# Designing a minibinder against a Spirochaetota response regulator

The target is a response regulator from Spirochaetota.

Target sequence: MSHHFTILLVEDDDAVRLSLRDFLKHKGYTVLVASEGVGAIRQLLDHPVDLIITDYRMEIFGGDYWIRFLEKFLPSMAVLVTSGFLQPEFPVSYPVIYKPFDYHEIVQKIEEIRRKKEDRHDGRLP

Starting binder: SPNMSPAEQEREQLRKDIATLKELIKLDNRLLARMIAASGGKETQAIKDARANIAESKRILKEKQEALQ

Co-folded model of the target and the binder:
């Protein structure tokens, strides 16, 4: 009801992508989907997006293109990364949720990110 | 396909990578143009970083094209 909040979900597994999309839509978010980085960038060109939820390893050209793109082209974009493995050298500064996760954990993290954006935007909080 | 040799699989992956990189560079240039318009033409650090990312993608594309030869 109060969710005029658009999420771009980038996930290459069809079953996971559709299931999570449907769950988040049911929670009141607007959800755009992409299965890989080209589709994700097309969605970003066509729609305003408030949060990107993306798998850490989108397999393009050795694996780091997508994260590099987010950091360089969209430095102010809110991003939530999902990852199946703990990595000793995890190079991202974005929040991470590790698989396996339940979908309510993702919603809790989305709302935390949303609140931080609202607080920072106003600039009047003590 | 199941009968493709490792060398044939490598060449097919190169062709896919080249096609994907060409499309990504096109999309990245469109985003860069929007960033430049939003900045009023000023060369911000974000614009510099985006240009550098596109240049790196073009370098990788050239490498993959040469590898396909």
């Amino acid at each position: 009801m109060s969710h005029h909040f658009t999420i771009l979900l980038v996930e290459d597994d069809d079953a996971v992508r559709l299931s999570l999309r449907d769950f988040l839509k049911h929670k009141g978010y607007t959800v755009l989907v992409a299965s890989e980085g080209v589709g994700a960038i097309r969605q970003l060109l066509d729609h305003p997006v408030d949060l990107i939820i993306t798998d850490y390893r989108m397999e393009i050209f050795g694996g780091d293109y997508w994260i590099r793109f987010l950091e360089k082209f969209l430095p102010s974009m809110a991003v939530l990364v999902t990852s199946g493995f703990l990595q000793p050298e995890f190079p991202v500064s974005y929040p991470v949720i590790y698989k396996p996760f339940d979908y309510h954990e993702i919603v809790q993290k989305i709302e935390e990110i949303r609140r931080k954006k609202e607080d920072r935007h106003d600039g009047r909080l003590p | 396909s199941p009968n493709m040799s490792p060398a044939e699989q490598e060449r097919e992956q190169l062709r896919k990578d080249i096609a994907t990189l060409k499309e990504l560079i096109k999309l990245d240039n469109r985003l860069l143009a929007r960033m430049i318009a939003a900045s009023g033409g000023k060369e911000t650090q974000a614009i510099k970083d985006a240009r550098a990312n596109i240049a790196e993608s073009k370098r990788i594309l050239k490498e993959k094209q040469e590898a396909l030869q």

All structures and changes in binding described here come from computation, not experiment.

## Round 1: L31F

Binder L31, on helix 1, rests against target L45, F69 and F73. Once L31F is made, the predicted interaction is strengthened, and this design becomes the template, the best so far and the basis for further mutations. F31 keeps those partners and adds target I41, L44 and L74, although binder D49 loses target K72. The larger ring probably fills this hydrophobic patch more completely.

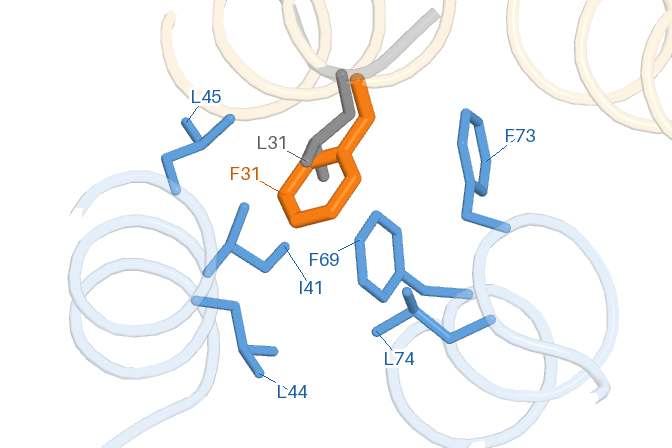
L31F among target I41, L44, L45, F69, F73 and L74, with the old side chain gray, the new one orange and target residues blue. Only one of the repeated predictions is pictured each time, with dashes for its possible hydrogen bonds; the text goes by what most predictions agree on, which may be fewer bonds.

## Round 2: S57V

Binder S57, on helix 2, only grazes target Y65. According to the structural model, S57V leaves binding essentially unaffected, so the template stays. V57 and binder N53 both engage Y65, but binder L24 loses target V38, so gains and losses may cancel.

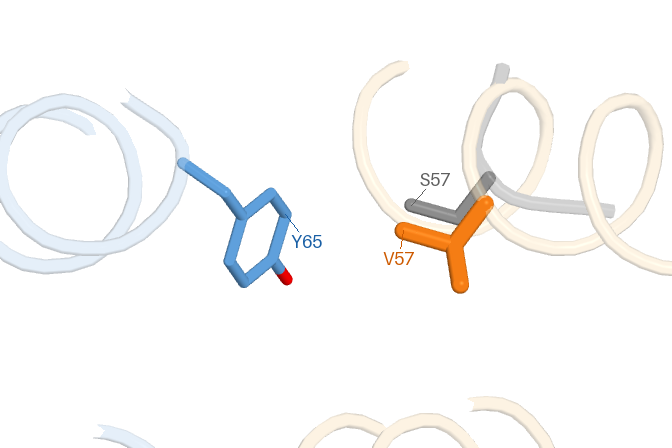
S57V beside target Y65.

## Round 3: N53D

Binder N53, on helix 2, lies against target F73. When introduced into the template, N53D is predicted to impair binding severely and is dropped. D53 forms a salt bridge with target K72 but leaves F73. The ion pair may not repay the cost of placing a charge beside an aromatic surface.

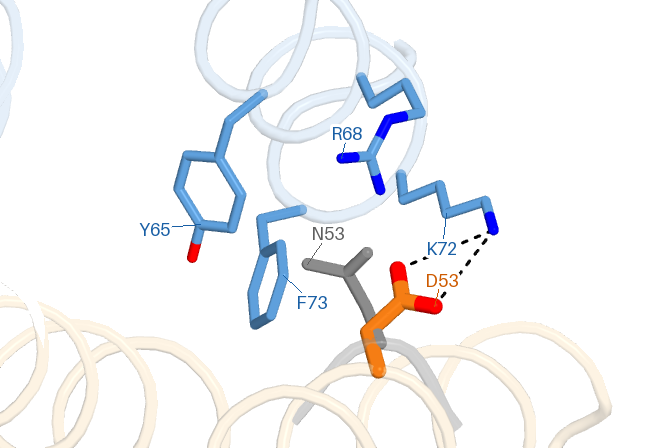
N53D with target Y65, R68, K72 and F73.

## Round 4: D17T and L32F

On binder helix 1, D17 contacts target F61, and L32 brushes target F73. Once D17T and L32F are made, the predicted interaction is badly undermined, and neither is kept. The model cannot place this binder reliably, so contacts offer no explanation, and neither mutation can be singled out.

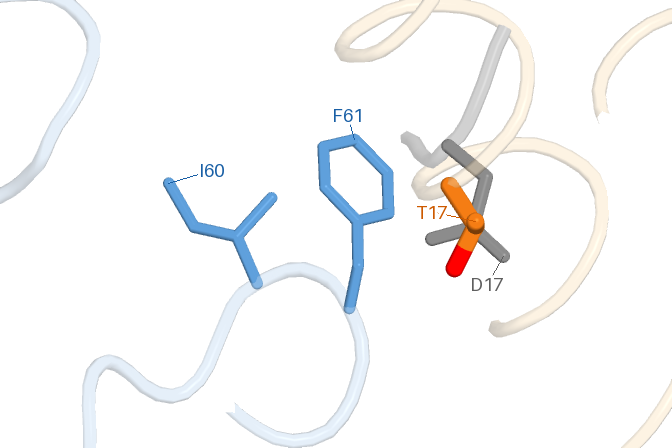
D17T near target I60 and F61.

## Round 5: D28L

Binder D28, on helix 1, hydrogen-bonds to target Y65 and touches F69 and F73. According to the structural model, D28L leaves binding about the same, and D28 stays. Leucine retains both phenylalanine contacts but cannot form the hydrogen bond. Binder N53 now bonds to Y65 and binder D49 regains target K72, which may compensate.

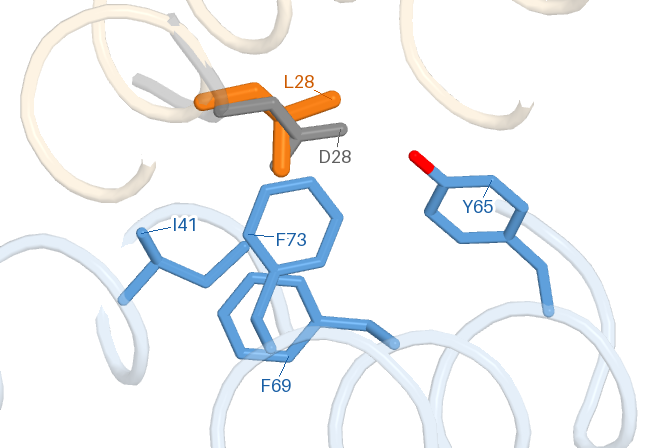
D28L with target I41, Y65, F69 and F73.

## Round 6: R30E and N53V

Binder R30, on helix 1, touches target L45, while binder N53 meets target F73. When introduced together, R30E and N53V improve predicted binding, and both enter the template. E30 still touches L45, V53 contacts target K72 as well as F73, and binder D49 returns to K72. Valine plausibly suits the aromatic ring and the lysine's hydrocarbon stem, though this round alone cannot separate the mutations.

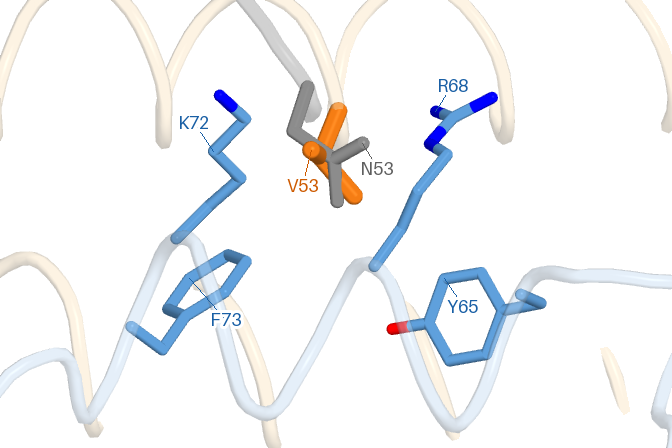
N53V with target Y65, R68, K72 and F73.

## Round 7: A50L

Binder A50, on helix 2, sits against target F73. Once A50L is made, the modelled interaction is undermined, so alanine stays. L50 still meets F73, but binder D28 loses target F69 and F73, and binder D49 shifts from target K72 to F73. The extra bulk seems to disturb the neighbouring packing.

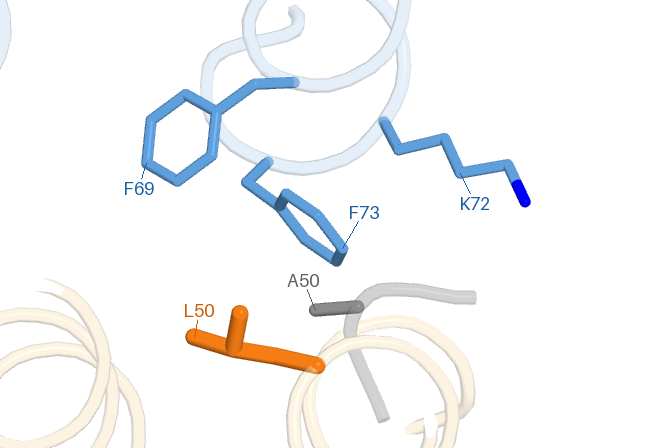
A50L with target F69, K72 and F73.

## Round 8: E30L

Binder E30 lies alongside target L45. According to the structural model, E30L makes little difference to binding, and the template is unchanged. Leucine makes the same contact, suggesting that a more hydrophobic side chain has little to add here.

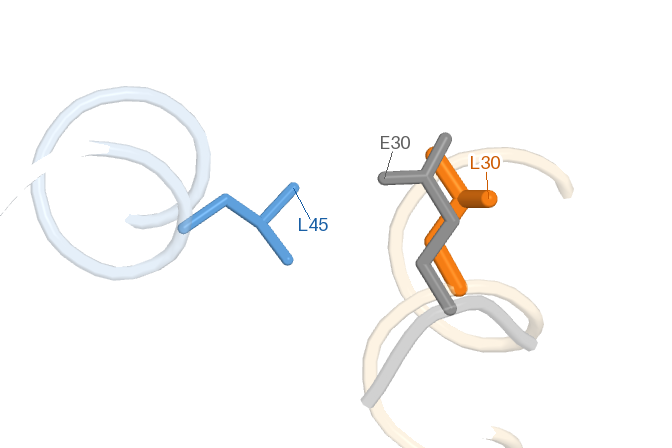
E30L beside target L45.

## Round 9: A19K and V53D

Binder A19, on helix 1, has no consistent target contact, while V53 touches target K72 and F73. When introduced together, A19K and V53D greatly impair predicted binding, and both are discarded. K19 also lacks a steady partner, D53 loses F73, and binder D49 loses K72. The resemblance to round 3 points to the aspartate, although A19K is not tested alone.

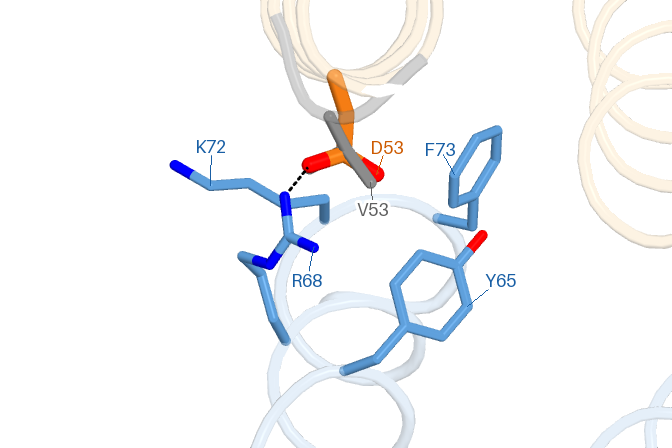
V53D with target Y65, R68, K72 and F73.

## Round 10: L27N

Binder L27, on helix 1, nestles against target I41 and L45. Once L27N is made, the computed interaction is much weaker, so leucine stays. No dependable bound arrangement emerges. A polar amide is probably a poor replacement against these aliphatic side chains, which offer it no hydrogen bonds.

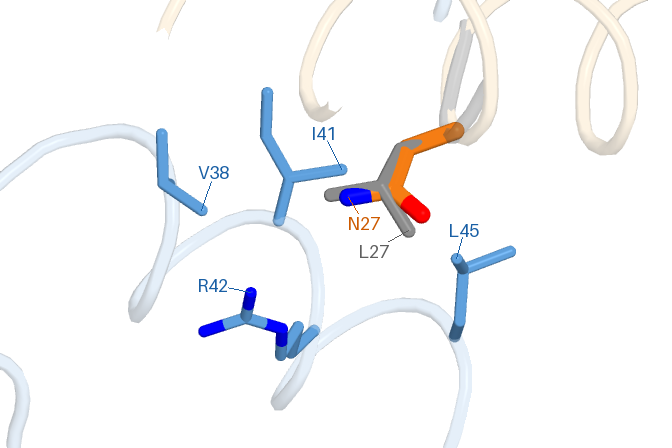
L27N overlaid on the earlier design's pose, with target V38, I41, R42 and L45.

## Round 11: E30R

E30R restores the starting residue where binder E30 touches target L45. According to the structural model, binding is essentially unaffected, and the template keeps E30. Arginine makes the same contact, so charge appears unimportant here. This variant also isolates N53V, marking it as the likely source of the gain in round 6.

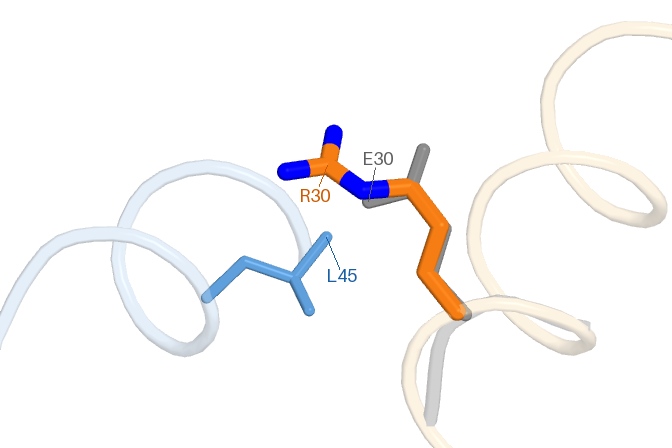
E30R beside target L45.

## Round 12: L27V and D28N

Binder L27 contacts target I41 and L45, while binder D28 hydrogen-bonds to target Y65 and touches F69 and F73. When introduced together, L27V and D28N sharply impair predicted binding and are dropped. The binder's placement becomes uncertain. Valine may be too short, or asparagine may alter the hydrogen bonding, but their effects cannot be separated.

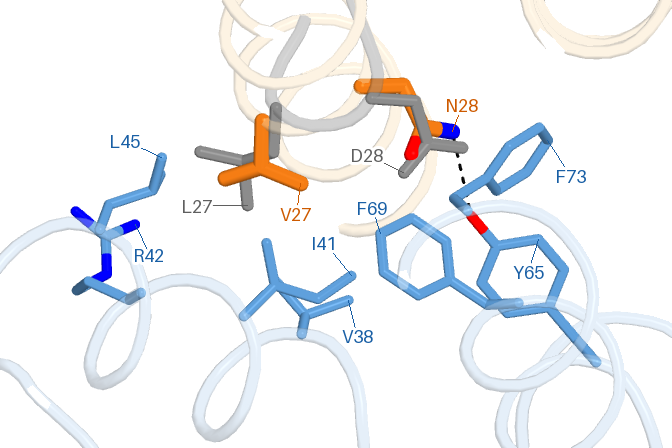
L27V and D28N with target V38, I41, R42, L45, Y65, F69 and F73.

## Round 13: T20V

Binder T20, on helix 1, leans on target F61. Once T20V is made, the predicted interaction is weakened, and threonine is retained. V20 only skims target V38 and F61. Since the two side chains are similar in size, the hydroxyl may help position this part of the helix, although no hydrogen bond from it to the target is seen.

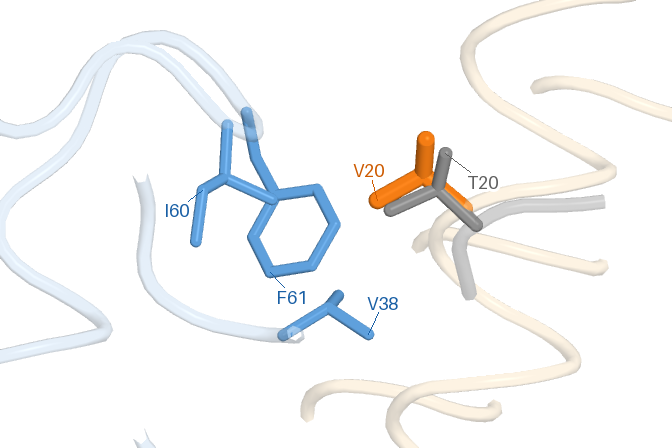
T20V with target V38, I60 and F61.

## Round 14: S57V

Binder S57 still makes only glancing contact with target Y65, now in a template carrying E30 and V53. According to the structural model, S57V increases binding, and it joins the template. V57 settles against Y65, this time with no contacts lost elsewhere. V53, one helical turn away, may form a continuous nonpolar surface with it, which could explain the difference from round 2.

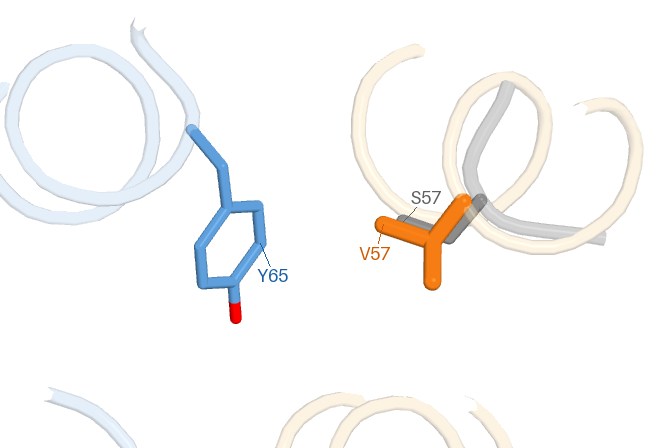
S57V beside target Y65.

## Round 15: D17W and T20I

Binder D17 and T20 both contact target F61. When introduced together, D17W and T20I are predicted to impair binding heavily, and neither is kept. The binder docks differently, with W17 on target L44, L45, F69 and L74, and I20 on target F69 and F73. The new hydrophobic pair may compete for the patch that binder F31 normally occupies.

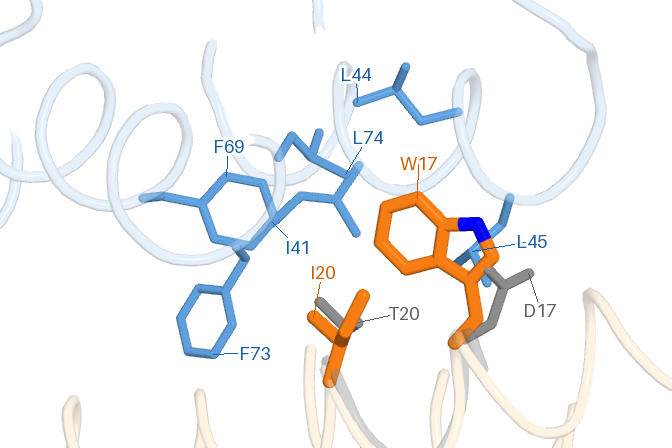
D17W and T20I with target I41, L44, L45, F69, F73 and L74, the old binder overlaid on the new pose.

## Round 16: D28L

Binder D28 now both touches and hydrogen-bonds to target Y65, and also meets F69 and F73. Once D28L is made, the predicted interaction is severely undermined, so D28 stays. L28 retains only the phenylalanines. Binder L24 and V53 lose Y65, which instead meets binder E56 and I60, and V53 also loses target K72. Unlike N53 in round 5, V53 cannot supply a substitute hydrogen bond to Y65, and the new one from E56 apparently does not compensate.

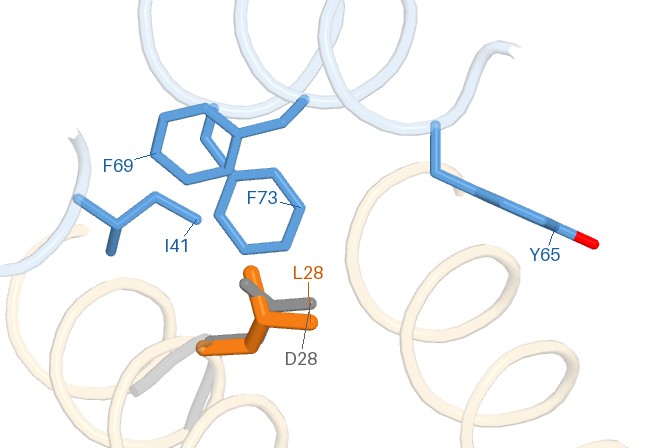
D28L with target I41, Y65, F69 and F73.

## Round 17: F31T

Binder F31 reaches target I41, L44, L45, F69, F73 and L74. According to the structural model, F31T decreases binding drastically, and it is rejected. No reliable complex is predicted. Small, polar threonine probably leaves the patch unfilled, consistent with the earlier preference for phenylalanine over leucine.

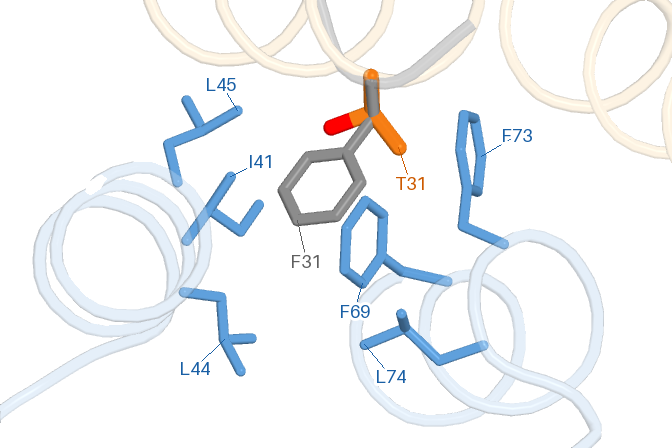
F31T overlaid on the earlier design's pose, with target I41, L44, L45, F69, F73 and L74.

## Round 18: D49Q

Binder D49, on helix 2, forms a salt bridge with target K72. When introduced into the template, D49Q greatly impairs predicted binding and is not kept. Glutamine still touches K72 but is neutral, so the lost ion pair is the likely cause.

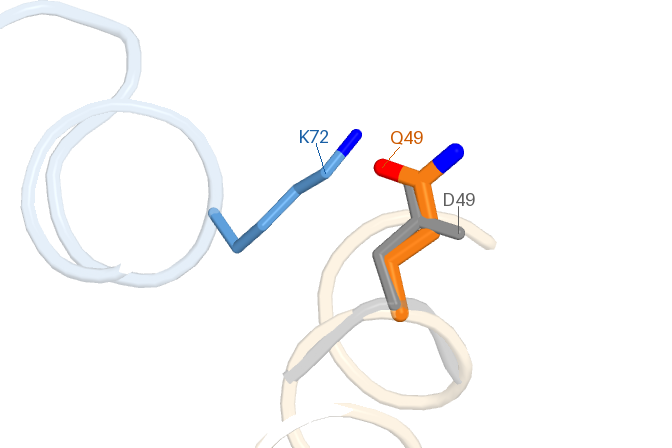
D49Q beside target K72.

## The final design

The best design is the template from round 14, carrying R30E, L31F, N53V and S57V. It is predicted to bind far better than the starting binder, and its interface is modelled with confidence.

Final sequence: SPNMSPAEQEREQLRKDIATLKELIKLDNEFLARMIAASGGKETQAIKDARAVIAEVKRILKEKQEALQ

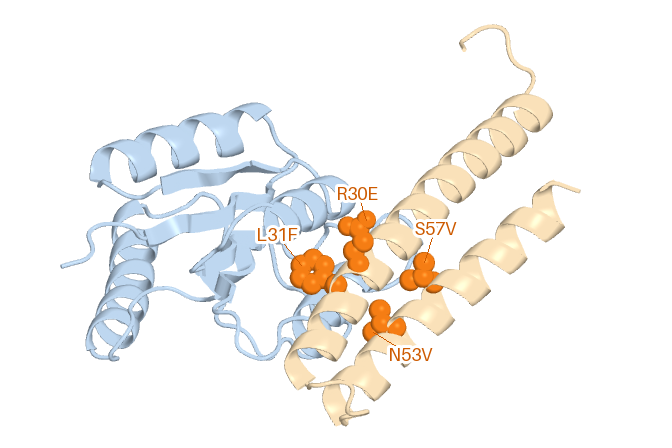
The final complex, with the target pale blue, the binder pale orange and side chains that differ from the start as orange spheres.

## What this target wants from a binder

The predictions favor a hydrophobic centre on binder helix 1: a large aromatic at 31 for the patch around target L45, F69 and F73, and leucine at 27 against target I41 and L45. On helix 2, they favor a small alanine at 50 and valine at 53 against target F73, plus valine at 57 against target Y65, which helps in the template carrying V53.

Around this centre, the favored polar residues are binder D49 for the salt bridge to target K72, T20 beside target F61, and D28 for the hydrogen bond to target Y65, especially when position 53 cannot supply one. Binder position 30 accepts arginine, glutamate or leucine.

The predictions argue against small polar residues at binder positions 27 and 31, aspartate at 53, extra bulk at 50, and a pair of large hydrophobic residues at 17 and 20. They also favor retesting neutral mutations after neighbouring residues change, since the same mutation can then help or harm.